User: How does this minibinder sit on its target, a PIN domain nuclease from Spirochaetota?

Target: MITILDASAAVEIALGKEQAVIINKVLLNSEIVLAPDLFVSEITNVFWKYRTITGISDNQCTEGIEFCLNLVDDYVKTKDLWREVFSQSVVEKHSVYDVFYLVIARRNSAQLVTCDKKLKKLAVKLNIQTI

Starting binder: MKRRRRKSVAERAIRLLEYFSKSGMDKSLVSLFFEPFREAYEEGKINDEDFERLTEIYEEIMRQ

Here is the predicted structure of the unmutated complex.
Amino acid sequence: MITILDASAAVEIALGKEQAVIINKVLLNSEIVLAPDLFVSEITNVFWKYRTITGISDNQCTEGIEFCLNLVDDYVKTKDLWREVFSQSVVEKHSVYDVFYLVIARRNSAQLVTCDKKLKKLAVKLNIQTI
Amino acid sequence: MKRRRRKSVAERAIRLLEYFSKSGMDKSLVSLFFEPFREAYEEGKINDEDFERLTEIYEEIMRQ
């Protein structure tokens, strides 16, 4: 099974949260792990905010960012997806940032791995397998 | 046809344990992660050399 990894699920592993072991097991069994290239920006921003809130060191943040980015095998260029993403986002009245993940999942007949309940609901609506 | 690169099961496991060592991840959680790695080794998805390395990293974490 091809897996599309979203930022929330990657961070779940990096921070050792409740679903971390389950998500990692899914990644271990995946044929390949994909994400849109905007994933890099999302992960970087998450750790920047986390540093501000928790006071962990810059080095701890960069280690966490690097770990999350290395979970992905191949980054899909969002410039190759924007037309389909825009059309779908208009129909669903949903953020383009989330829809990039769904379009990649649909194009690859992949499962979406996310901890974001709103994104899970939209995936289910669009008949995209999600964990 | 798209060409795709996949990290091996061993590579994912080693990188995860190396990160957990550096980040000081809770030992009880690390032990839960090791169970799937042992299962993968028993299924032949991880060769002897890689599993030996995984075990060394794991044992180092558990001694901390």

Model: All structures and binding effects here come from computation rather than measurement. The binder's first helix lays Leu16 and Tyr19 against target Phe67, while its second brings Phe33 to target Ala20, Val21 and Asn24, and Phe37 to target Leu28. Binder Lys7, in the N-terminal loop, and Arg12, in the first helix, form salt bridges with target Asp73.

User: What happens when the binder takes p.Tyr19Ile/p.Phe20Leu?

Model: Predicted affinity falls sharply, and the model cannot place the variant reliably. Binder Tyr19 normally hydrogen-bonds to the target's Ala14 backbone and contacts Glu63, Gly64 and Phe67, whereas neighbouring Phe20 only grazes target Ile13. Isoleucine has neither ring nor hydroxyl, a plausible cause, though the substitutions are not separated.

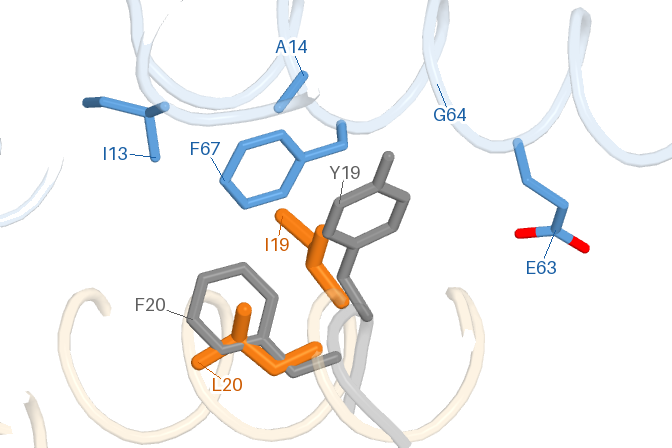
p.Tyr19Ile/p.Phe20Leu overlaid on the earlier pose near target Ala14 and Phe67, with old side chains gray, new ones orange and target residues blue. Only one of the repeated predictions is pictured each time, with dashes for its possible hydrogen bonds; some don't hold up in repeat predictions, and the text doesn't count them.

User: And p.Phe37Trp?

Model: Predicted affinity is much lower. Tryptophan still meets target Leu28, as binder Val9 and Ala40 now do, but binder Arg12 loses that contact and Leu16 leaves target Asn24. The larger ring probably disturbs the surrounding fit.

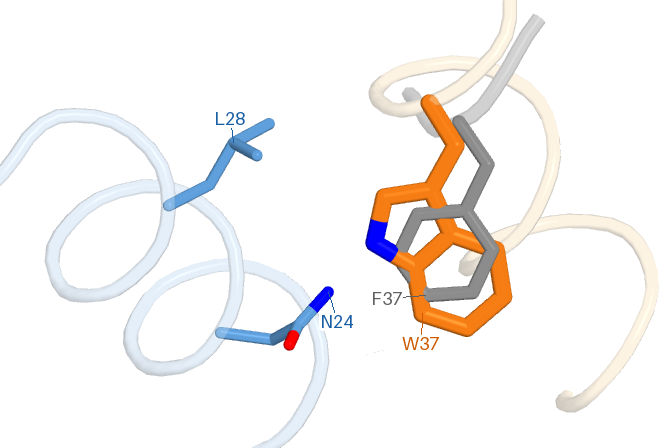
p.Phe37Trp beside target Asn24 and Leu28.

User: What about p.Arg6Glu/p.Arg12Tyr/p.Phe37Glu?

Model: This variant is far less likely to bind, by the model, and has no dependable pose. It removes the arginines that reach target Glu31 and Asp73, and puts a charge where a ring covered target Leu28. Any of these could contribute.

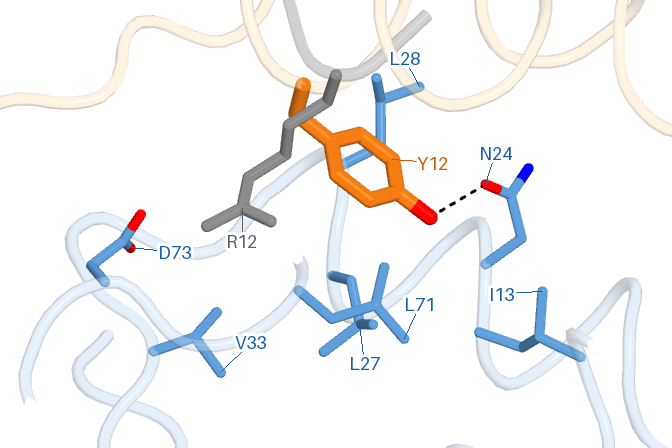
p.Arg12Tyr with target residues including Leu28, Leu71 and Asp73.

User: How does p.Val9Pro/p.Leu16Thr/p.Ala40Phe fare?

Model: Predicted affinity rises, making this the running best. In the binder's second helix, Phe40 reaches target Leu28 and Asn29, where alanine had no lasting contact. Thr16 keeps target Phe67 but releases Asn24, Pro9 skims target Leu28 as valine did, and binder Phe33 gains target Ile13. Extra hydrophobic coverage may help, but no substitution can be credited alone.

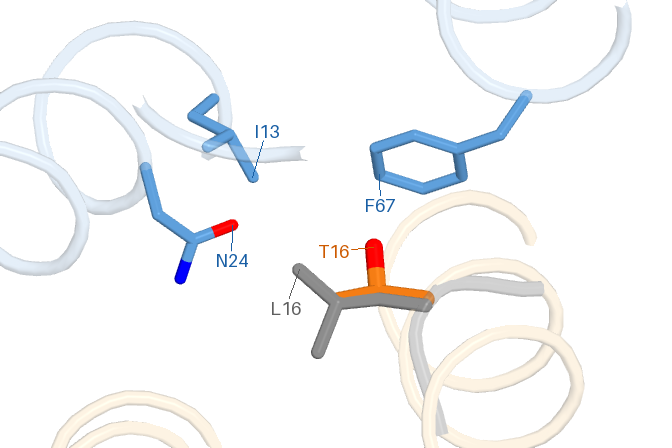
p.Leu16Thr near target Ile13, Asn24 and Phe67.

User: Next, p.Arg4Pro?

Model: Predicted affinity holds steady, so the running best stays. This loop arginine touches target Ile32 and Leu34 and forms a salt bridge with Asp74, while proline merely brushes Asp73. Those contacts appear dispensable.

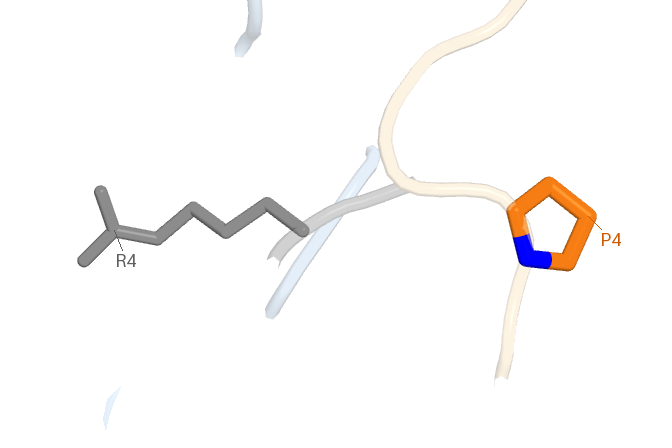
p.Arg4Pro, with the old binder overlaid on the new pose.

User: What does p.Thr16Ile/p.Lys22His do?

Model: It is inferior by the score. Isoleucine touches target Phe67 as threonine does, and position 22, further along the first helix, stays marginal to target Glu63. Binder Tyr19 loses Glu63, but the contacts explain little.

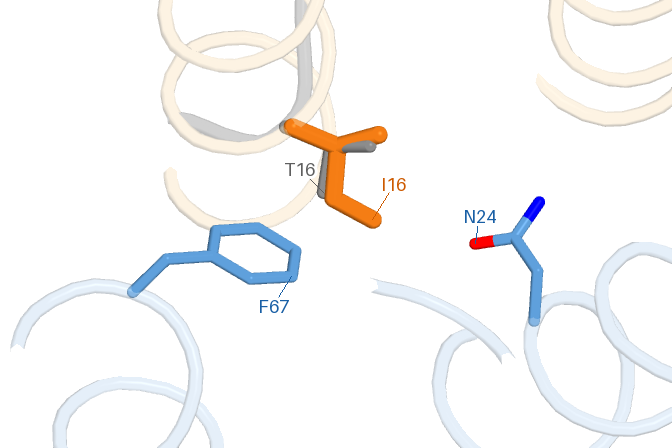
p.Thr16Ile beside target Asn24 and Phe67.

User: And p.Thr16Ile/p.Phe33Leu?

Model: Predicted affinity falls. Ile16 again meets target Phe67, while Leu33 keeps target Val21 and Asn24 but loses Ile13 and Ala20. Despite gains elsewhere, binder Lys7 and Arg12 lose hydrogen bonds to the target's Leu71–Asp73 backbone. The shared isoleucine may hurt in both steps, and leucine seems to fill less space than the ring.

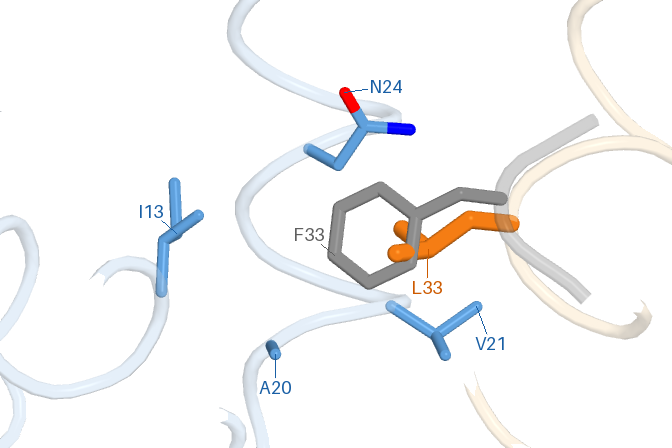
p.Phe33Leu among target Ile13, Ala20, Val21 and Asn24.

User: What follows from p.Met1Phe/p.Pro9Arg/p.Arg12Pro?

Model: Predicted affinity falls steeply. Binder Phe1 gains target Val76 and Leu81, and Arg9 bonds to the target's Leu28 backbone. However, Pro12 gives up arginine's contacts with target Leu28, Leu71 and Asp73, and proline may strain the helix. Binder Arg6 picks up a salt bridge to Asp73, apparently without compensating.

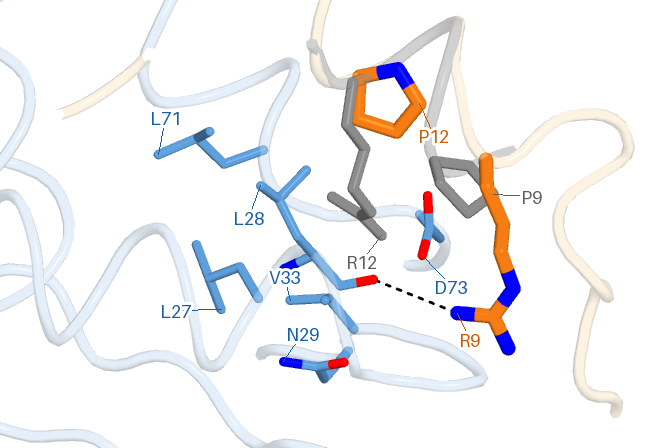
p.Arg12Pro and p.Pro9Arg near target Leu28, Leu71 and Asp73.

User: How about p.Arg12Leu/p.Phe33Asp/p.Phe40Val?

Model: By the score, it is far inferior. Binder Leu12 touches target Leu27 and Leu28 but cannot pair with Asp73. Asp33 retains only target Val21, and Val40 loses target Asn29. A lost salt bridge, a charge on a largely hydrophobic patch and reduced coverage are all possible causes.

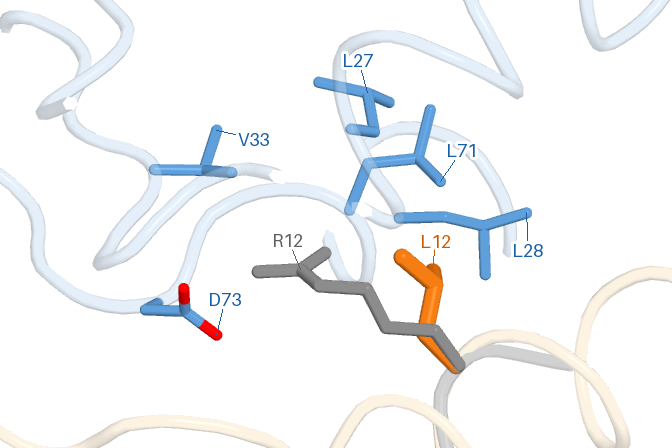
p.Arg12Leu near target Leu27, Leu28 and Asp73.

User: And p.Arg6Pro alone?

Model: Predicted affinity is higher, and this becomes the running best. Proline gives up a hydrogen bond to the target's Glu31 backbone, but still touches that residue and adds Ile32. Its ring may suit this nonpolar strand residue while stiffening the binder's loop.

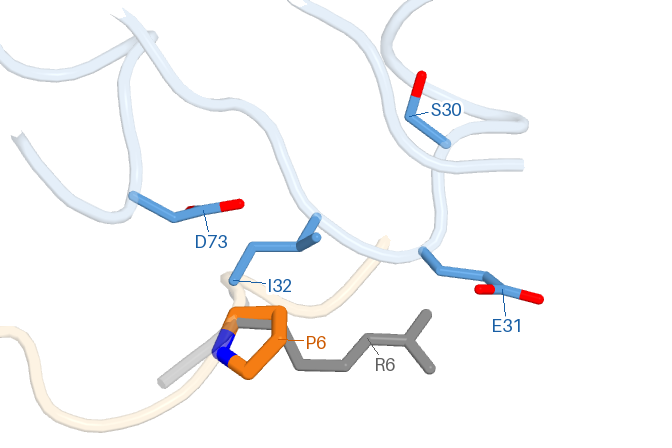
p.Arg6Pro beside target Glu31 and Ile32.

User: What about p.Lys2Asn?

Model: Predicted affinity is essentially unchanged, and the substitution is not kept. Neither residue at this loop position holds a persistent target contact.

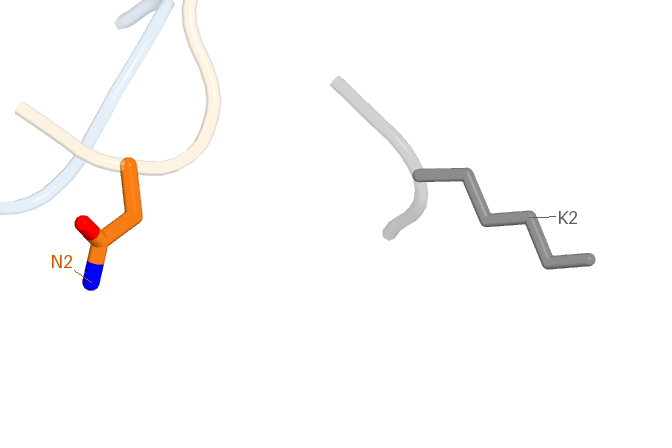
p.Lys2Asn, with the old binder superposed on the new pose.

User: What does p.Arg15Leu/p.Phe37Tyr bring?

Model: The variant is more likely to bind, by the model, and becomes the running best. Binder Leu15 nestles against target Phe67, Asn70 and Leu71, a largely nonpolar patch that arginine only skirted. Tyr37 keeps target Leu28 and hydrogen-bonds to Asn24, adding a polar group with less bulk than tryptophan. Binder Arg12 shifts its backbone partner from target Leu71 to Leu27. Either substitution, or both, may be responsible.

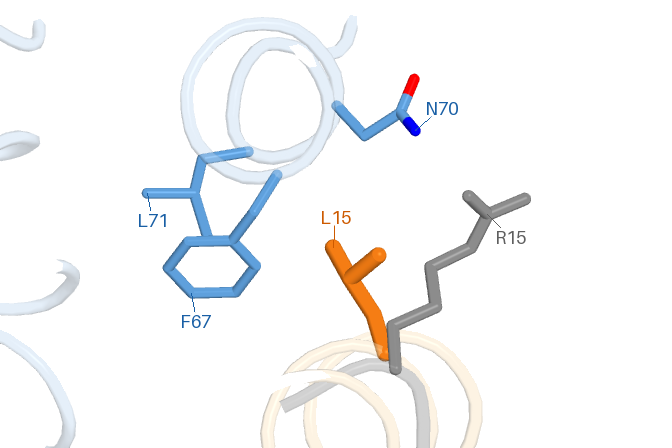
p.Arg15Leu against target Phe67, Asn70 and Leu71.

User: And p.Pro6Asn/p.Thr16Tyr/p.Phe33Tyr?

Model: Predicted affinity is far lower. Binder Asn6 restores the bond to target Glu31, and Tyr16 spreads across target Asn24, Leu27, Phe67 and Leu71. Yet binder Leu15 loses target Leu71, and Tyr33 lacks phenylalanine's contact with target Ile13. Crowding may outweigh the added contacts.

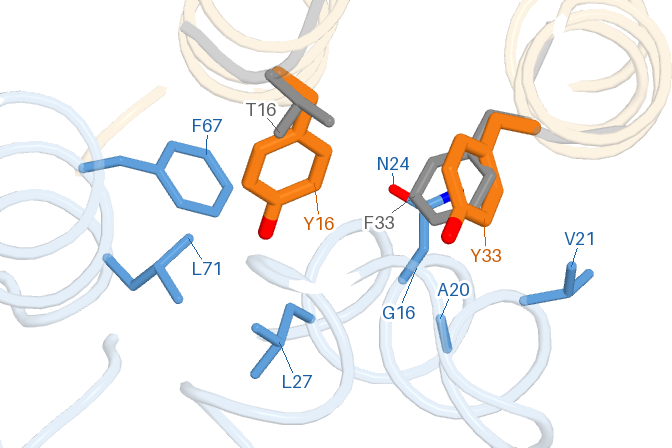
p.Phe33Tyr and p.Thr16Tyr near target Val21, Asn24 and Phe67.

User: How does p.Lys2Asn/p.Arg4Pro compare?

Model: It is about level by the score, so the running best stands. Binder Asn2 remains free, Pro4 settles against target Asp74, which arginine only grazed here, and binder Arg3 gains target Leu34 and Asn108. These loop contacts seem to add little.

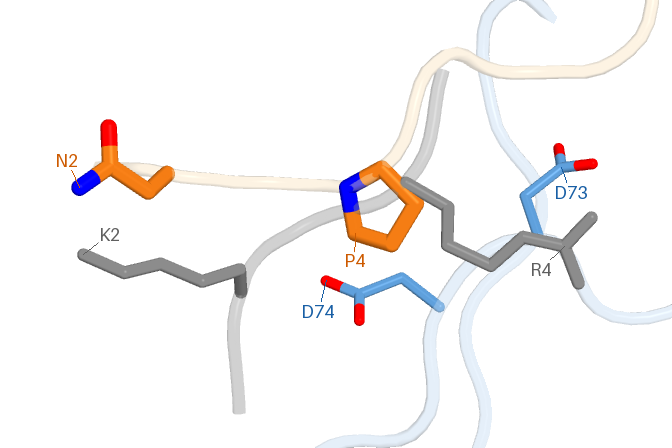
p.Arg4Pro and p.Lys2Asn with target Asp73 and Asp74.

User: What about p.Arg3His?

Model: Predicted affinity hardly moves, and arginine stays. Histidine loses the contacts with target Ile32 and Asp74, again suggesting that the loop's tip contributes little.

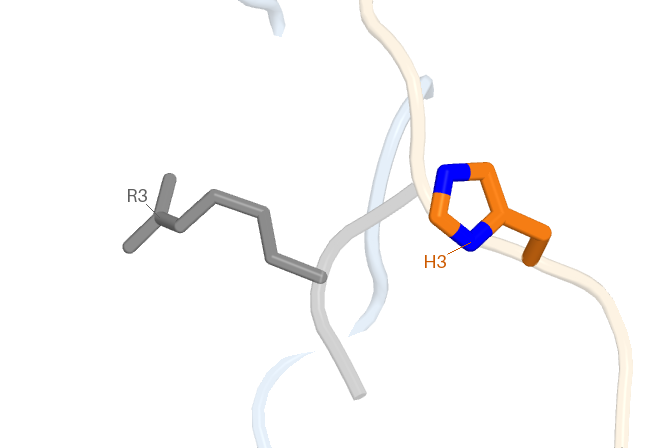
p.Arg3His, with the old binder laid over the new pose.

User: And p.Lys2Asn alone on the current running best?

Model: The model finds it about as likely to bind, and it is not carried forward. Asparagine just brushes target Asp74, where lysine had no stable contact.

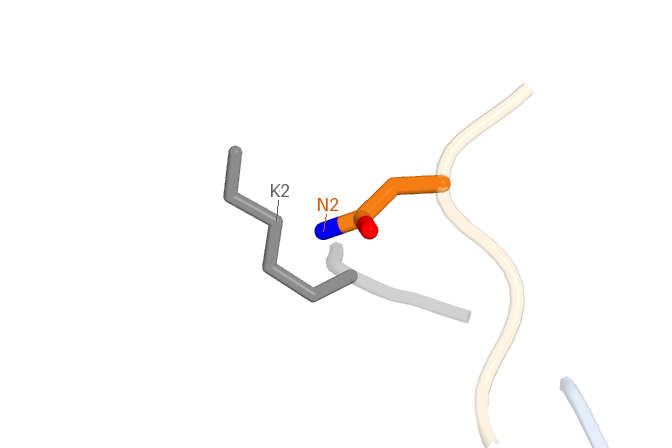
Close-up of p.Lys2Asn.

User: Which design is best overall, and what does this target want?

Model: The best carries p.Arg6Pro/p.Val9Pro/p.Arg15Leu/p.Leu16Thr/p.Phe37Tyr/p.Ala40Phe, with a confidently modelled interface and much higher predicted affinity than the start.

Final binder: MKRRRPKSPAERAILTLEYFSKSGMDKSLVSLFFEPYREFYEEGKINDEDFERLTEIYEEIMRQ

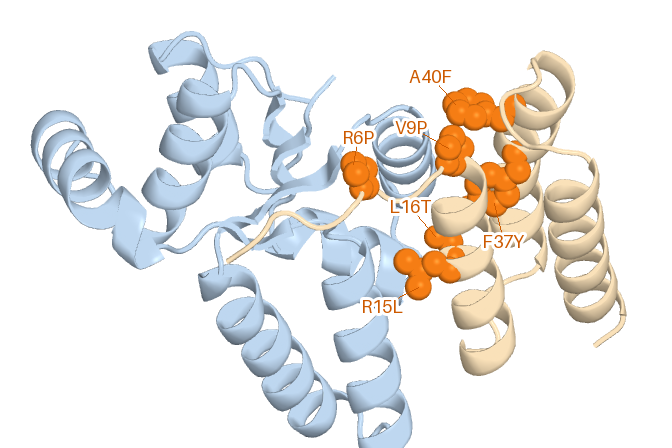
The final complex, with the target pale blue, the binder pale orange and side chains that differ from the start as orange spheres.

The predictions favor a fitted hydrophobic face. Binder Leu15, a small Thr16 and Tyr19 surround target Phe67, Phe33 covers target Ile13, Ala20 and Val21, and Tyr37 and Phe40 flank target Leu28. Polar support comes from binder Lys7 and Arg12 pairing with target Asp73, and from Tyr19 and Tyr37 bonding to target Ala14 and Asn24, respectively. Proline suits binder position 6, while positions 2 to 4 appear tolerant.

The clearest thing to avoid is tryptophan at binder position 37. With less certainty, because those substitutions come in combinations, the predictions also disfavor replacing binder Arg12, Tyr19 or Phe33, enlarging Thr16, or putting acidic side chains on the hydrophobic face.